Nanobody edits against a fluoroacetyl-CoA-specific thioesterase-like protein

The target is a fluoroacetyl-CoA-specific thioesterase-like domain-containing protein, possibly a single domain of it: MSLEIGTKATIDYKVLNKDLAANLQISKDDAFPEVFATARMVALMECSAAKMMLPLLKDGELSVGVEVNIKHLAPTLEGDTAISTATFVGMEGKLFKFEIEVVDSGGVIGNGTHTRAIVSNERLMNGAKKRVEK

The starting nanobody, numbered sequentially along its chain, is: QVQLQESGGGLVQPGGSLRLSCAASGSLSSLDAVGWYRQAPGKQRELVAAINTNGFTFYADSVKGRFTISRDNAKNTVYLQMNSLKPEDTAVYYCTAYNRDLDRDYWGQGTQVTVSS

Structure prediction before any mutation:
């Protein structure tokens, strides 16, 4: 079966301490609030879309994100459940296009669009190495 | 060429179980994805479960934890074990297969599952 437009996948995710913006520091001076980090919400959104693509993968293949275009609309505290729902909306060439909405106990916390590709893991890893050897 | 034939549908009480089978003519190992759609009257078809050649599975949220998909390439057969059935599982269940290189879907004729007290 191919994916039909309108196919959905949902992930219920309990927000953990590791997911808080306060714990996503790149430099020692970064200071962020103790709420669900935008970067972690994006990871959840990607995973809900990738879930639909799993049965389409051949041996040695993975899906990877190509584009993320989202808004983070409300803060979520540690311990609440964020629910990400991805909807397949069609193909652009070989790219899979999704619309994704995330809610918590208080309603919508984010939404946007996401595009994913199927890649050979071996070819991807070899290409990454070759990029830096020049 | 692949032809798919479903069996195992029927009438069952809520909380009961059914096992759907899908016999394929041809080799299942040549297909990228095999799975089950269902369609209730007046509703859009819903992808219920799918499995690829590597054993990666997808389940719709409404059936997760209750349904199990499997494939037996030696018998050219795909199974859907359906446990803890609910009235909302009532639908025609279609076995489907996909060849991504050919961009071709294969569909069975469907088997009715009715969950009613």
């Amino acid at each position: 079966m191919s994916l039909e437009i309108g196919t959905k996948a949902t992930i219920d995710y309990k927000v953990l301490n590791k997911d808080l913006a306060a714990n996503l520091q790149i430099s020692k001076d970064d200071a962020f609030p103790e709420v669900f980090a935008t970067a972690r919400m994006v990871a959840l959104m990607e995973c809900s879309a990738a879930k639909m693509m799993l049965p389409l993968l051949k041996d040695g293949e993975l899906s990877v994100g190509v584009e993320v275009n989202i808004k983070h609309l409300a803060p979520t505290l540690e311990g609440d459940t964020a629910i990400s729902t991805a909807t397949f909306v069609g193909m652009e060439g070989k790219l899979f296009k999704f619309e994704i909405e995330v809610v918590d106990s208080g309603g919508v916390i984010g939404n946007g669009t996401h595009t994913r590709a199927i890649v050979s893991n071996e070819r991807l890893m070899n290409g990454a190495k070759k990029r830096v050897e020049k | 060429q692949v032809q798919l034939q479903e069996s195992g549908g029927g009438l069952v009480q809520p909380g009961g179980s059914l096992r759907l089978s899908c016999a394929a003519s041809g080799s299942l190992s040549s297909l990228d994805a095999v799975g089950w759609y269902r369609q209730a009257p007046g509703k859009q078809r819903e992808l219920v479960a799918a499995i690829n050649t590597n054993g990666f599975t997808f389940y719709a949220d409404s059936v997760k934890g209750r349904f199990t998909i499997s494939r037996d390439n030696a018998k050219n057969t795909v199974y859907l074990q359906m446990n803890s059935l609910k009235p909302e599982d009532t639908a025609v269940y279609y076995c489907t297969a996909y060849n991504r290189d050919l961009d071709r879907d294969y569909w069975g004729q469907g088997t009715q599952v009715t969950v009613s007290s």

All structures and binding effects here are computed predictions, not experimental measurements.

The first candidate changes F to T at nanobody position 58, in CDR2, and the modelled interface deteriorates sharply. The phenylalanine ring lies against K51, M52 and P55 on a target helix, and with threonine no reliable binding pose emerges. A short, partly polar side chain probably cannot cover that surface. The starting design remains the template.

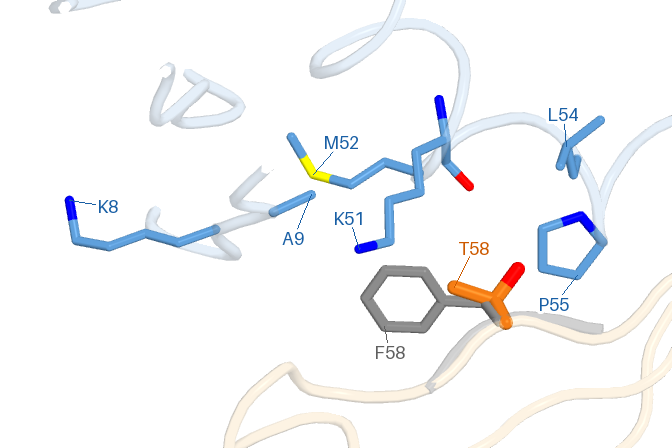
F to T at position 58, overlaid on the template's pose near target K51, M52 and P55, with the old side chain gray, the new one orange and target residues blue. Here and below, any dashes link polar atoms that lie close in one sampled model; the text counts only contacts that most of the models share.

Next come F to G at position 56 in CDR2 and Y to F at position 98 in CDR3. Together they are predicted to strengthen binding, and both enter the template. Nanobody F56 only grazes target L54, and glycine grazes L54 and P55. At 98, the ring loses its hydroxyl and keeps target M1 and S2, though not L56 in this model. These small shifts do not explain the gain, and neither edit can be credited alone.

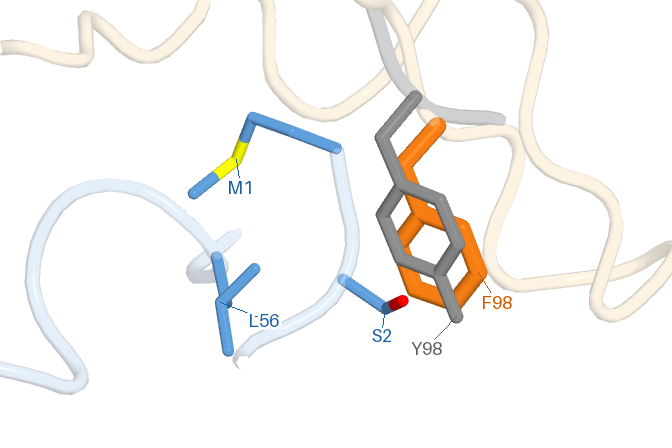
Y to F at position 98, with target M1, S2 and L56.

Two CDR1 edits, D to S at position 32 and G to P at position 35, bring a large predicted loss and are dropped. In the template, D32 rests against target K58 and G35 just brushes target M1, whereas the candidate has no dependable pose. Serine removes a negative charge beside the lysine, and proline may distort the backbone where it enters a strand. Either could be responsible.

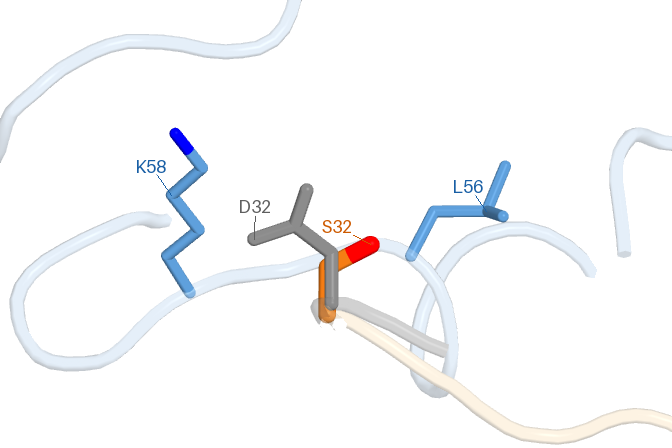
D to S at position 32, overlaid on the template's pose near target L56 and K58.

With N to I at position 54 in CDR2, the modelled interface improves, and the edit is kept. Both side chains sit against D59 in a target loop, so the partner is unchanged. The branched hydrocarbon may fit that loop more snugly than the amide does, although the contacts alone do not establish why.

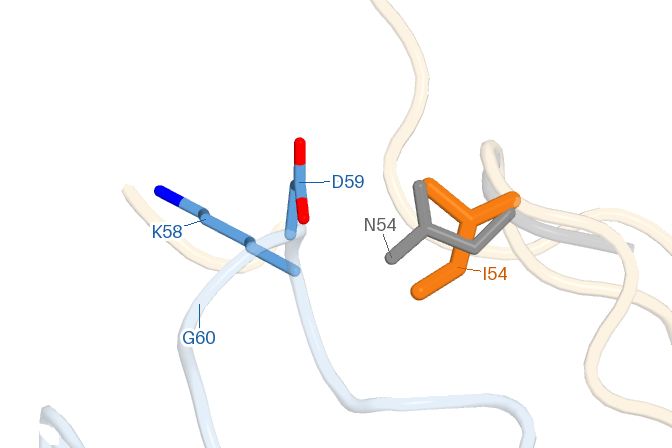
N to I at position 54, with target K58, D59 and G60.

A candidate combining I to D at position 54 with F to I at position 58 comes out far behind in the prediction, and the template stands. No convincing pose remains. Aspartate would put a negative charge beside target D59, while isoleucine removes the flat ring that covers target A9, M52 and P55. The effects cannot be separated, but the result echoes the earlier loss of the nanobody's F58.

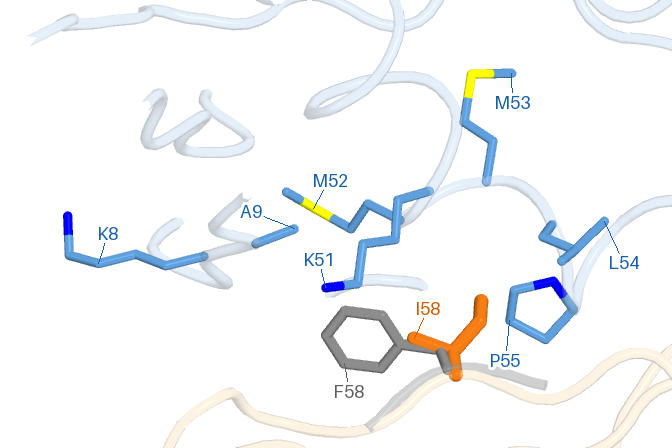
F to I at position 58, overlaid on the template's pose near target A9, K51, M52 and P55.

Changing R to W at position 100 in CDR3 is predicted to weaken binding severely, so arginine stays. It forms a salt bridge with target E61, hydrogen-bonds to the backbone of target L56 and lies along target K58 and I118, despite sharing the lysine's charge. With tryptophan, the model cannot place the nanobody with confidence. The rigid, neutral ring presumably cannot replace a flexible chain with a charged tip.

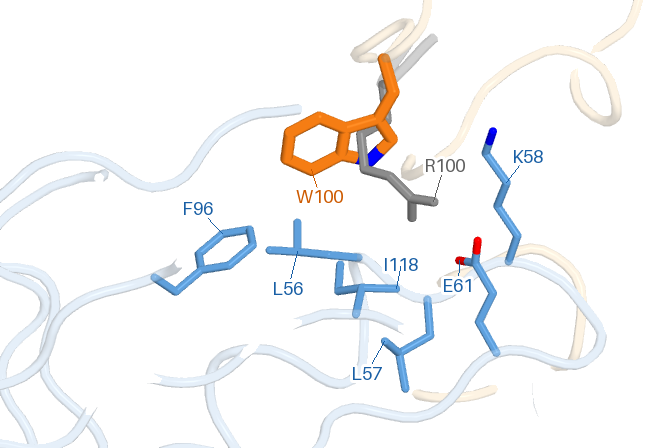
R to W at position 100, with target L56, K58, E61 and I118.

The edit I to R at position 54 gives a predicted loss and is not kept. Arginine retains isoleucine's contact with target D59, adds a salt bridge to it and hydrogen-bonds to the backbone of target K58, so the contacts do not account for the result. One possibility is that these bonds fail to repay the cost of ordering a long side chain and stripping away its water.

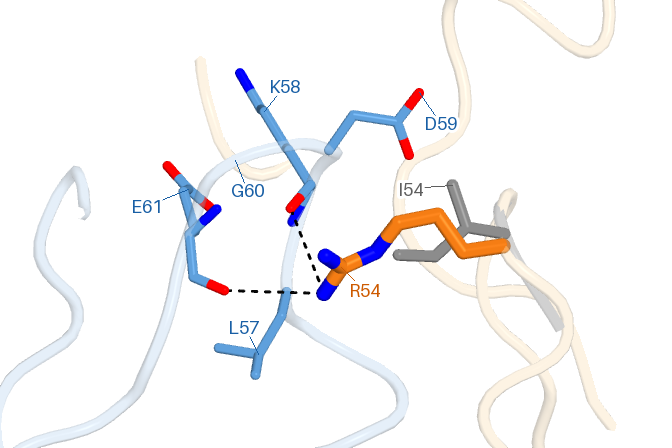
I to R at position 54, with target K58, D59 and E61.

When D to E at position 32 is paired with N to Q at position 52 in CDR2, the modelled interface deteriorates badly, and both edits are discarded. In the current template, D32 makes a salt bridge with target K58, while N52 sits against target P55 and hydrogen-bonds to the backbone of target L54 and L57. Each edit preserves the functional group and adds one methylene, yet no credible pose is found. Reach probably matters at one or both sites.

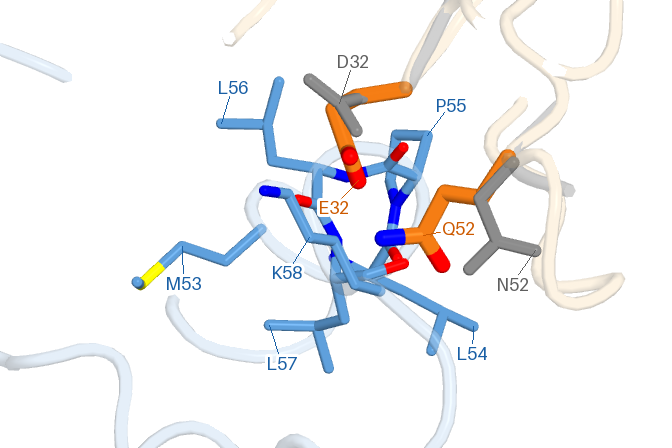
N to Q at position 52 and D to E at position 32, overlaid on the template's pose near target L54, P55, L57 and K58.

The following candidate carries T to S at position 57 in CDR2 and R to N at position 100. The predicted loss is large, and neither edit is adopted. Nanobody T57 has only a glancing contact with target L54, whereas R100 links target L56, K58, E61 and I118. The candidate's pose is unreliable. Short, neutral asparagine is the likelier cause, since it cannot make the salt bridge and replacing this arginine is costly on its own with tryptophan, but the serine is not tested separately.

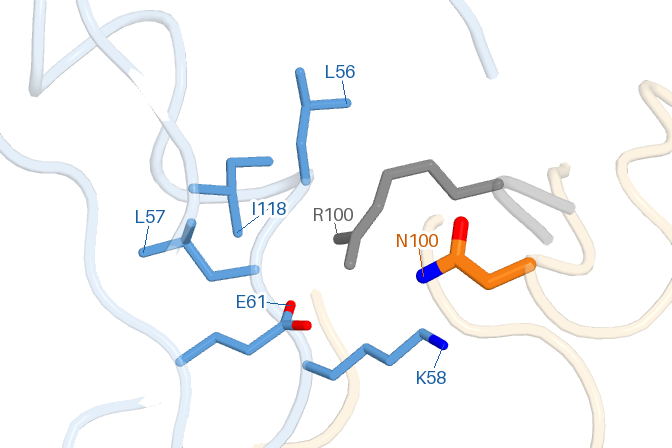
R to N at position 100, with target L56, K58, E61 and I118.

With D to I at position 105 in CDR3, the prediction is essentially unchanged, and the template keeps aspartate. That residue hydrogen-bonds to the backbone of target M1 and S2 and to the S2 side chain, while isoleucine merely skims M1. Other contacts rearrange: nanobody Y37 trades its bond to target S2 for one to T7, and nanobody D61 exchanges a hydrogen bond to target T10 for a salt bridge with target K51. These shifts may compensate, or the bonds at the target's N terminus may contribute little.

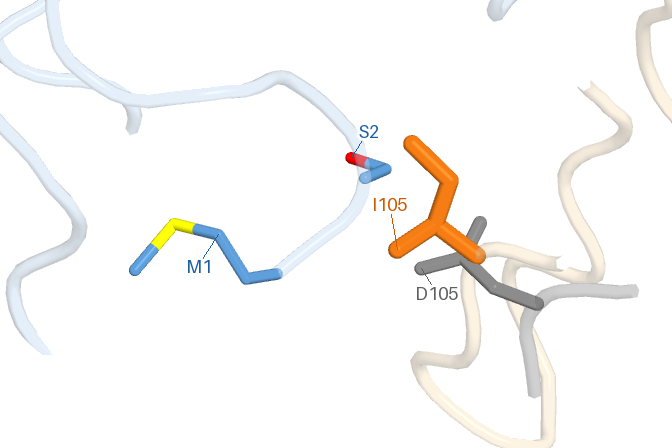
D to I at position 105, with target M1 and S2.

On its own, N to D at position 52 falls far behind in the prediction and is set aside. Asparagine's hydrogen bonds to the backbone of target L54 and L57 give way to a model with no trustworthy pose. Aspartate is nearly the same size but lacks the amide's hydrogen-bond donor, and would probably face backbone carbonyls with a negative charge. Taken with the glutamine candidate, this suggests the site needs a donor at the right distance.

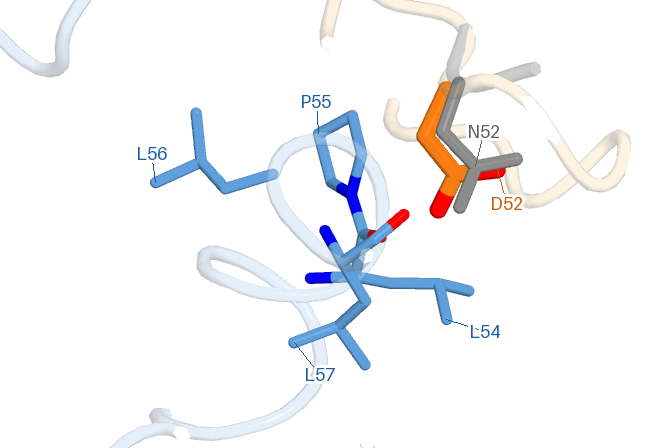
N to D at position 52, overlaid on the template's pose near target L54, P55, L56 and L57.

The edit I to T at position 51 in CDR2 produces a predicted gain and joins the template. Both residues make only marginal contact with target P55, so no new interaction explains it. The smaller side chain may act indirectly, by letting the loop that carries the nanobody's N52 settle differently.

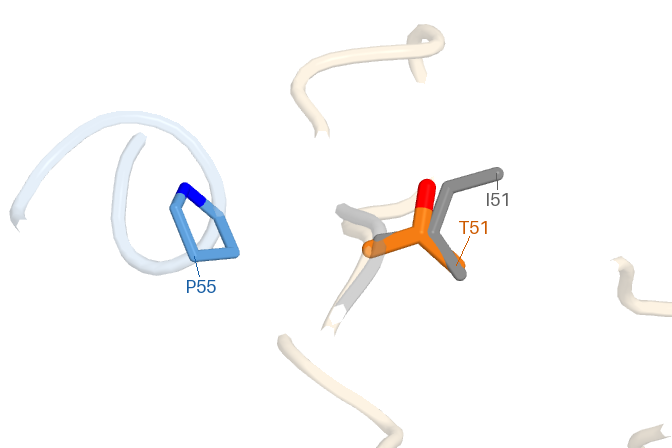
I to T at position 51, with target P55.

Changing F to L at position 98 comes out ahead in the prediction, and leucine is carried forward. In the current template's model the ring touches target M1, S2 and L56, while leucine keeps only M1. Elsewhere, nanobody D105 gains packing against target S2, nanobody D61 loses contacts with target T10, and nanobody R100 is no longer close to the like charge of target K58. A smaller, more flexible hydrophobic side chain may suit the methionine and leave CDR3 room to adjust.

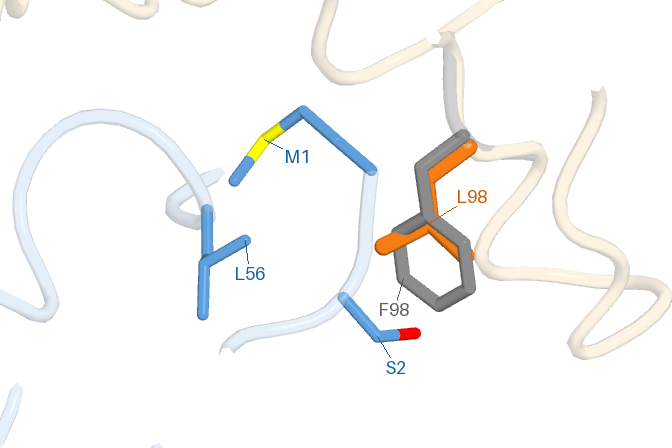
F to L at position 98, with target M1, S2 and L56.

Together, D to N at position 32 and T to N at position 96 in CDR3 are predicted to weaken binding greatly, so the template is unchanged. Nanobody N32 still lies against target K58, but without a complementary charge. Where T96 packs against target M1, asparagine only brushes M1 and S2. The nanobody also loses the backbone hydrogen bond from A97 to target M1, the bond from Y37 to the target's E4 backbone, and the packing of D105 against target S2. The hold on the N terminus appears to loosen, though the loss cannot be assigned to one edit.

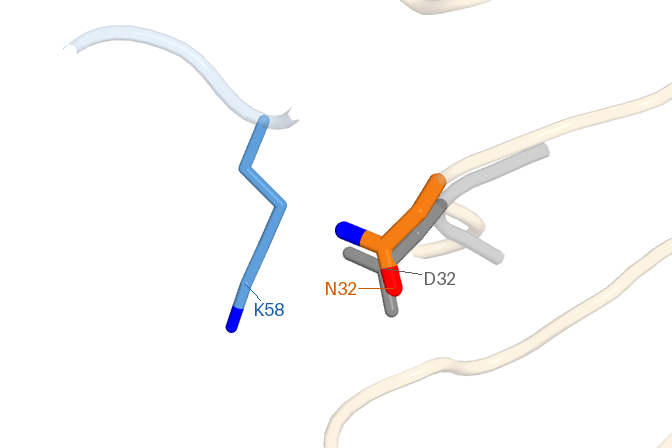
D to N at position 32, with target K58.

The edit T to V at position 51 leaves the prediction about level, and threonine is retained. Valine has the same faint contact with target P55, although nanobody D105 loses its packing against target M1 and S2. Since the two side chains are nearly the same shape, the earlier gain over isoleucine probably reflects size more than the hydroxyl.

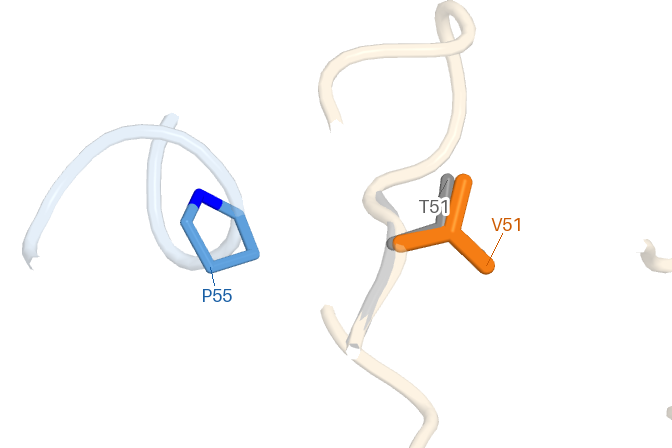
T to V at position 51, with target P55.

With T to H at position 51, the modelled interface deteriorates, and threonine again stays. Histidine also just grazes target P55, so the contacts offer no explanation. Both isoleucine and histidine trail threonine while valine matches it, which suggests limited room within the nanobody at this position.

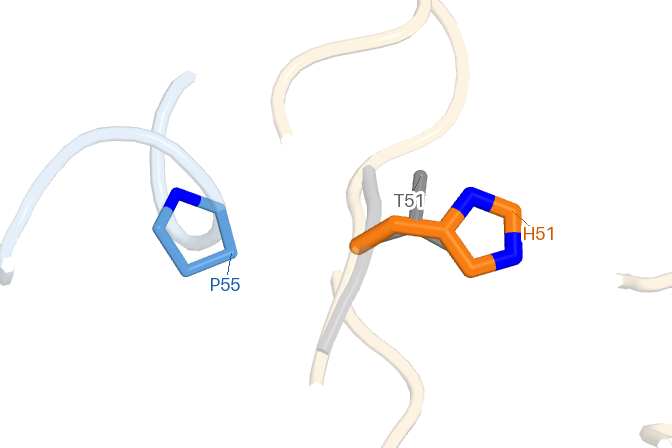
T to H at position 51, with target P55.

The best design overall is the template carrying I to T at position 51, N to I at 54, F to G at 56 and Y to L, by way of F, at 98. It shows a large predicted gain over the start and has a confidently modelled interface. Its sequence is: QVQLQESGGGLVQPGGSLRLSCAASGSLSSLDAVGWYRQAPGKQRELVAATNTIGGTFYADSVKGRFTISRDNAKNTVYLQMNSLKPEDTAVYYCTALNRDLDRDYWGQGTQVTVSS

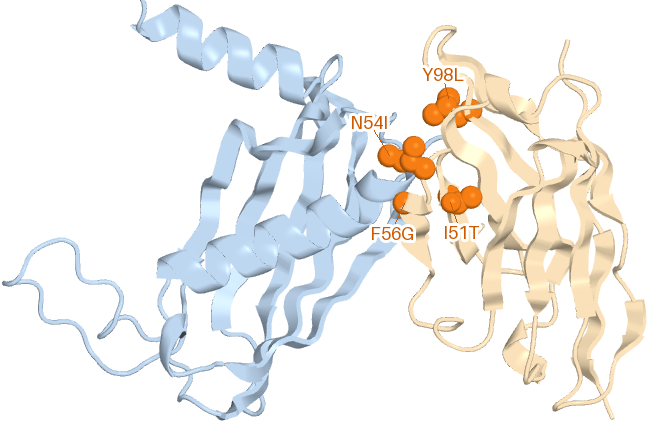
The final complex, with the target pale blue, the nanobody pale orange and side chains that differ from the start as orange spheres.

For this target, the predictions favor a binder with an aromatic ring at 58 over target M52 and P55, an asparagine at 52 bonding to the backbone of target L54 and L57, and an arginine at 100 reaching target E61. Single replacements at each of these positions bring large predicted losses. Aspartate at binder position 32, beside target K58, and threonine at 96, against target M1, also look worth keeping, although they are changed only in pairs. The binder's framework residues Y37, R45 and L47 contact the target's N-terminal segment but are untested.

Around those anchors, the predictions favor modest side chains on the binder: isoleucine at 54, leucine at 98 and threonine or valine at 51, while 105 accepts either aspartate or isoleucine. Glycine at 56 is supported only as part of a pair. They argue against shrinking the ring at 58, a negative charge at 52, removing the arginine at 100, bulk at 51 and arginine at 54, even though it adds a salt bridge.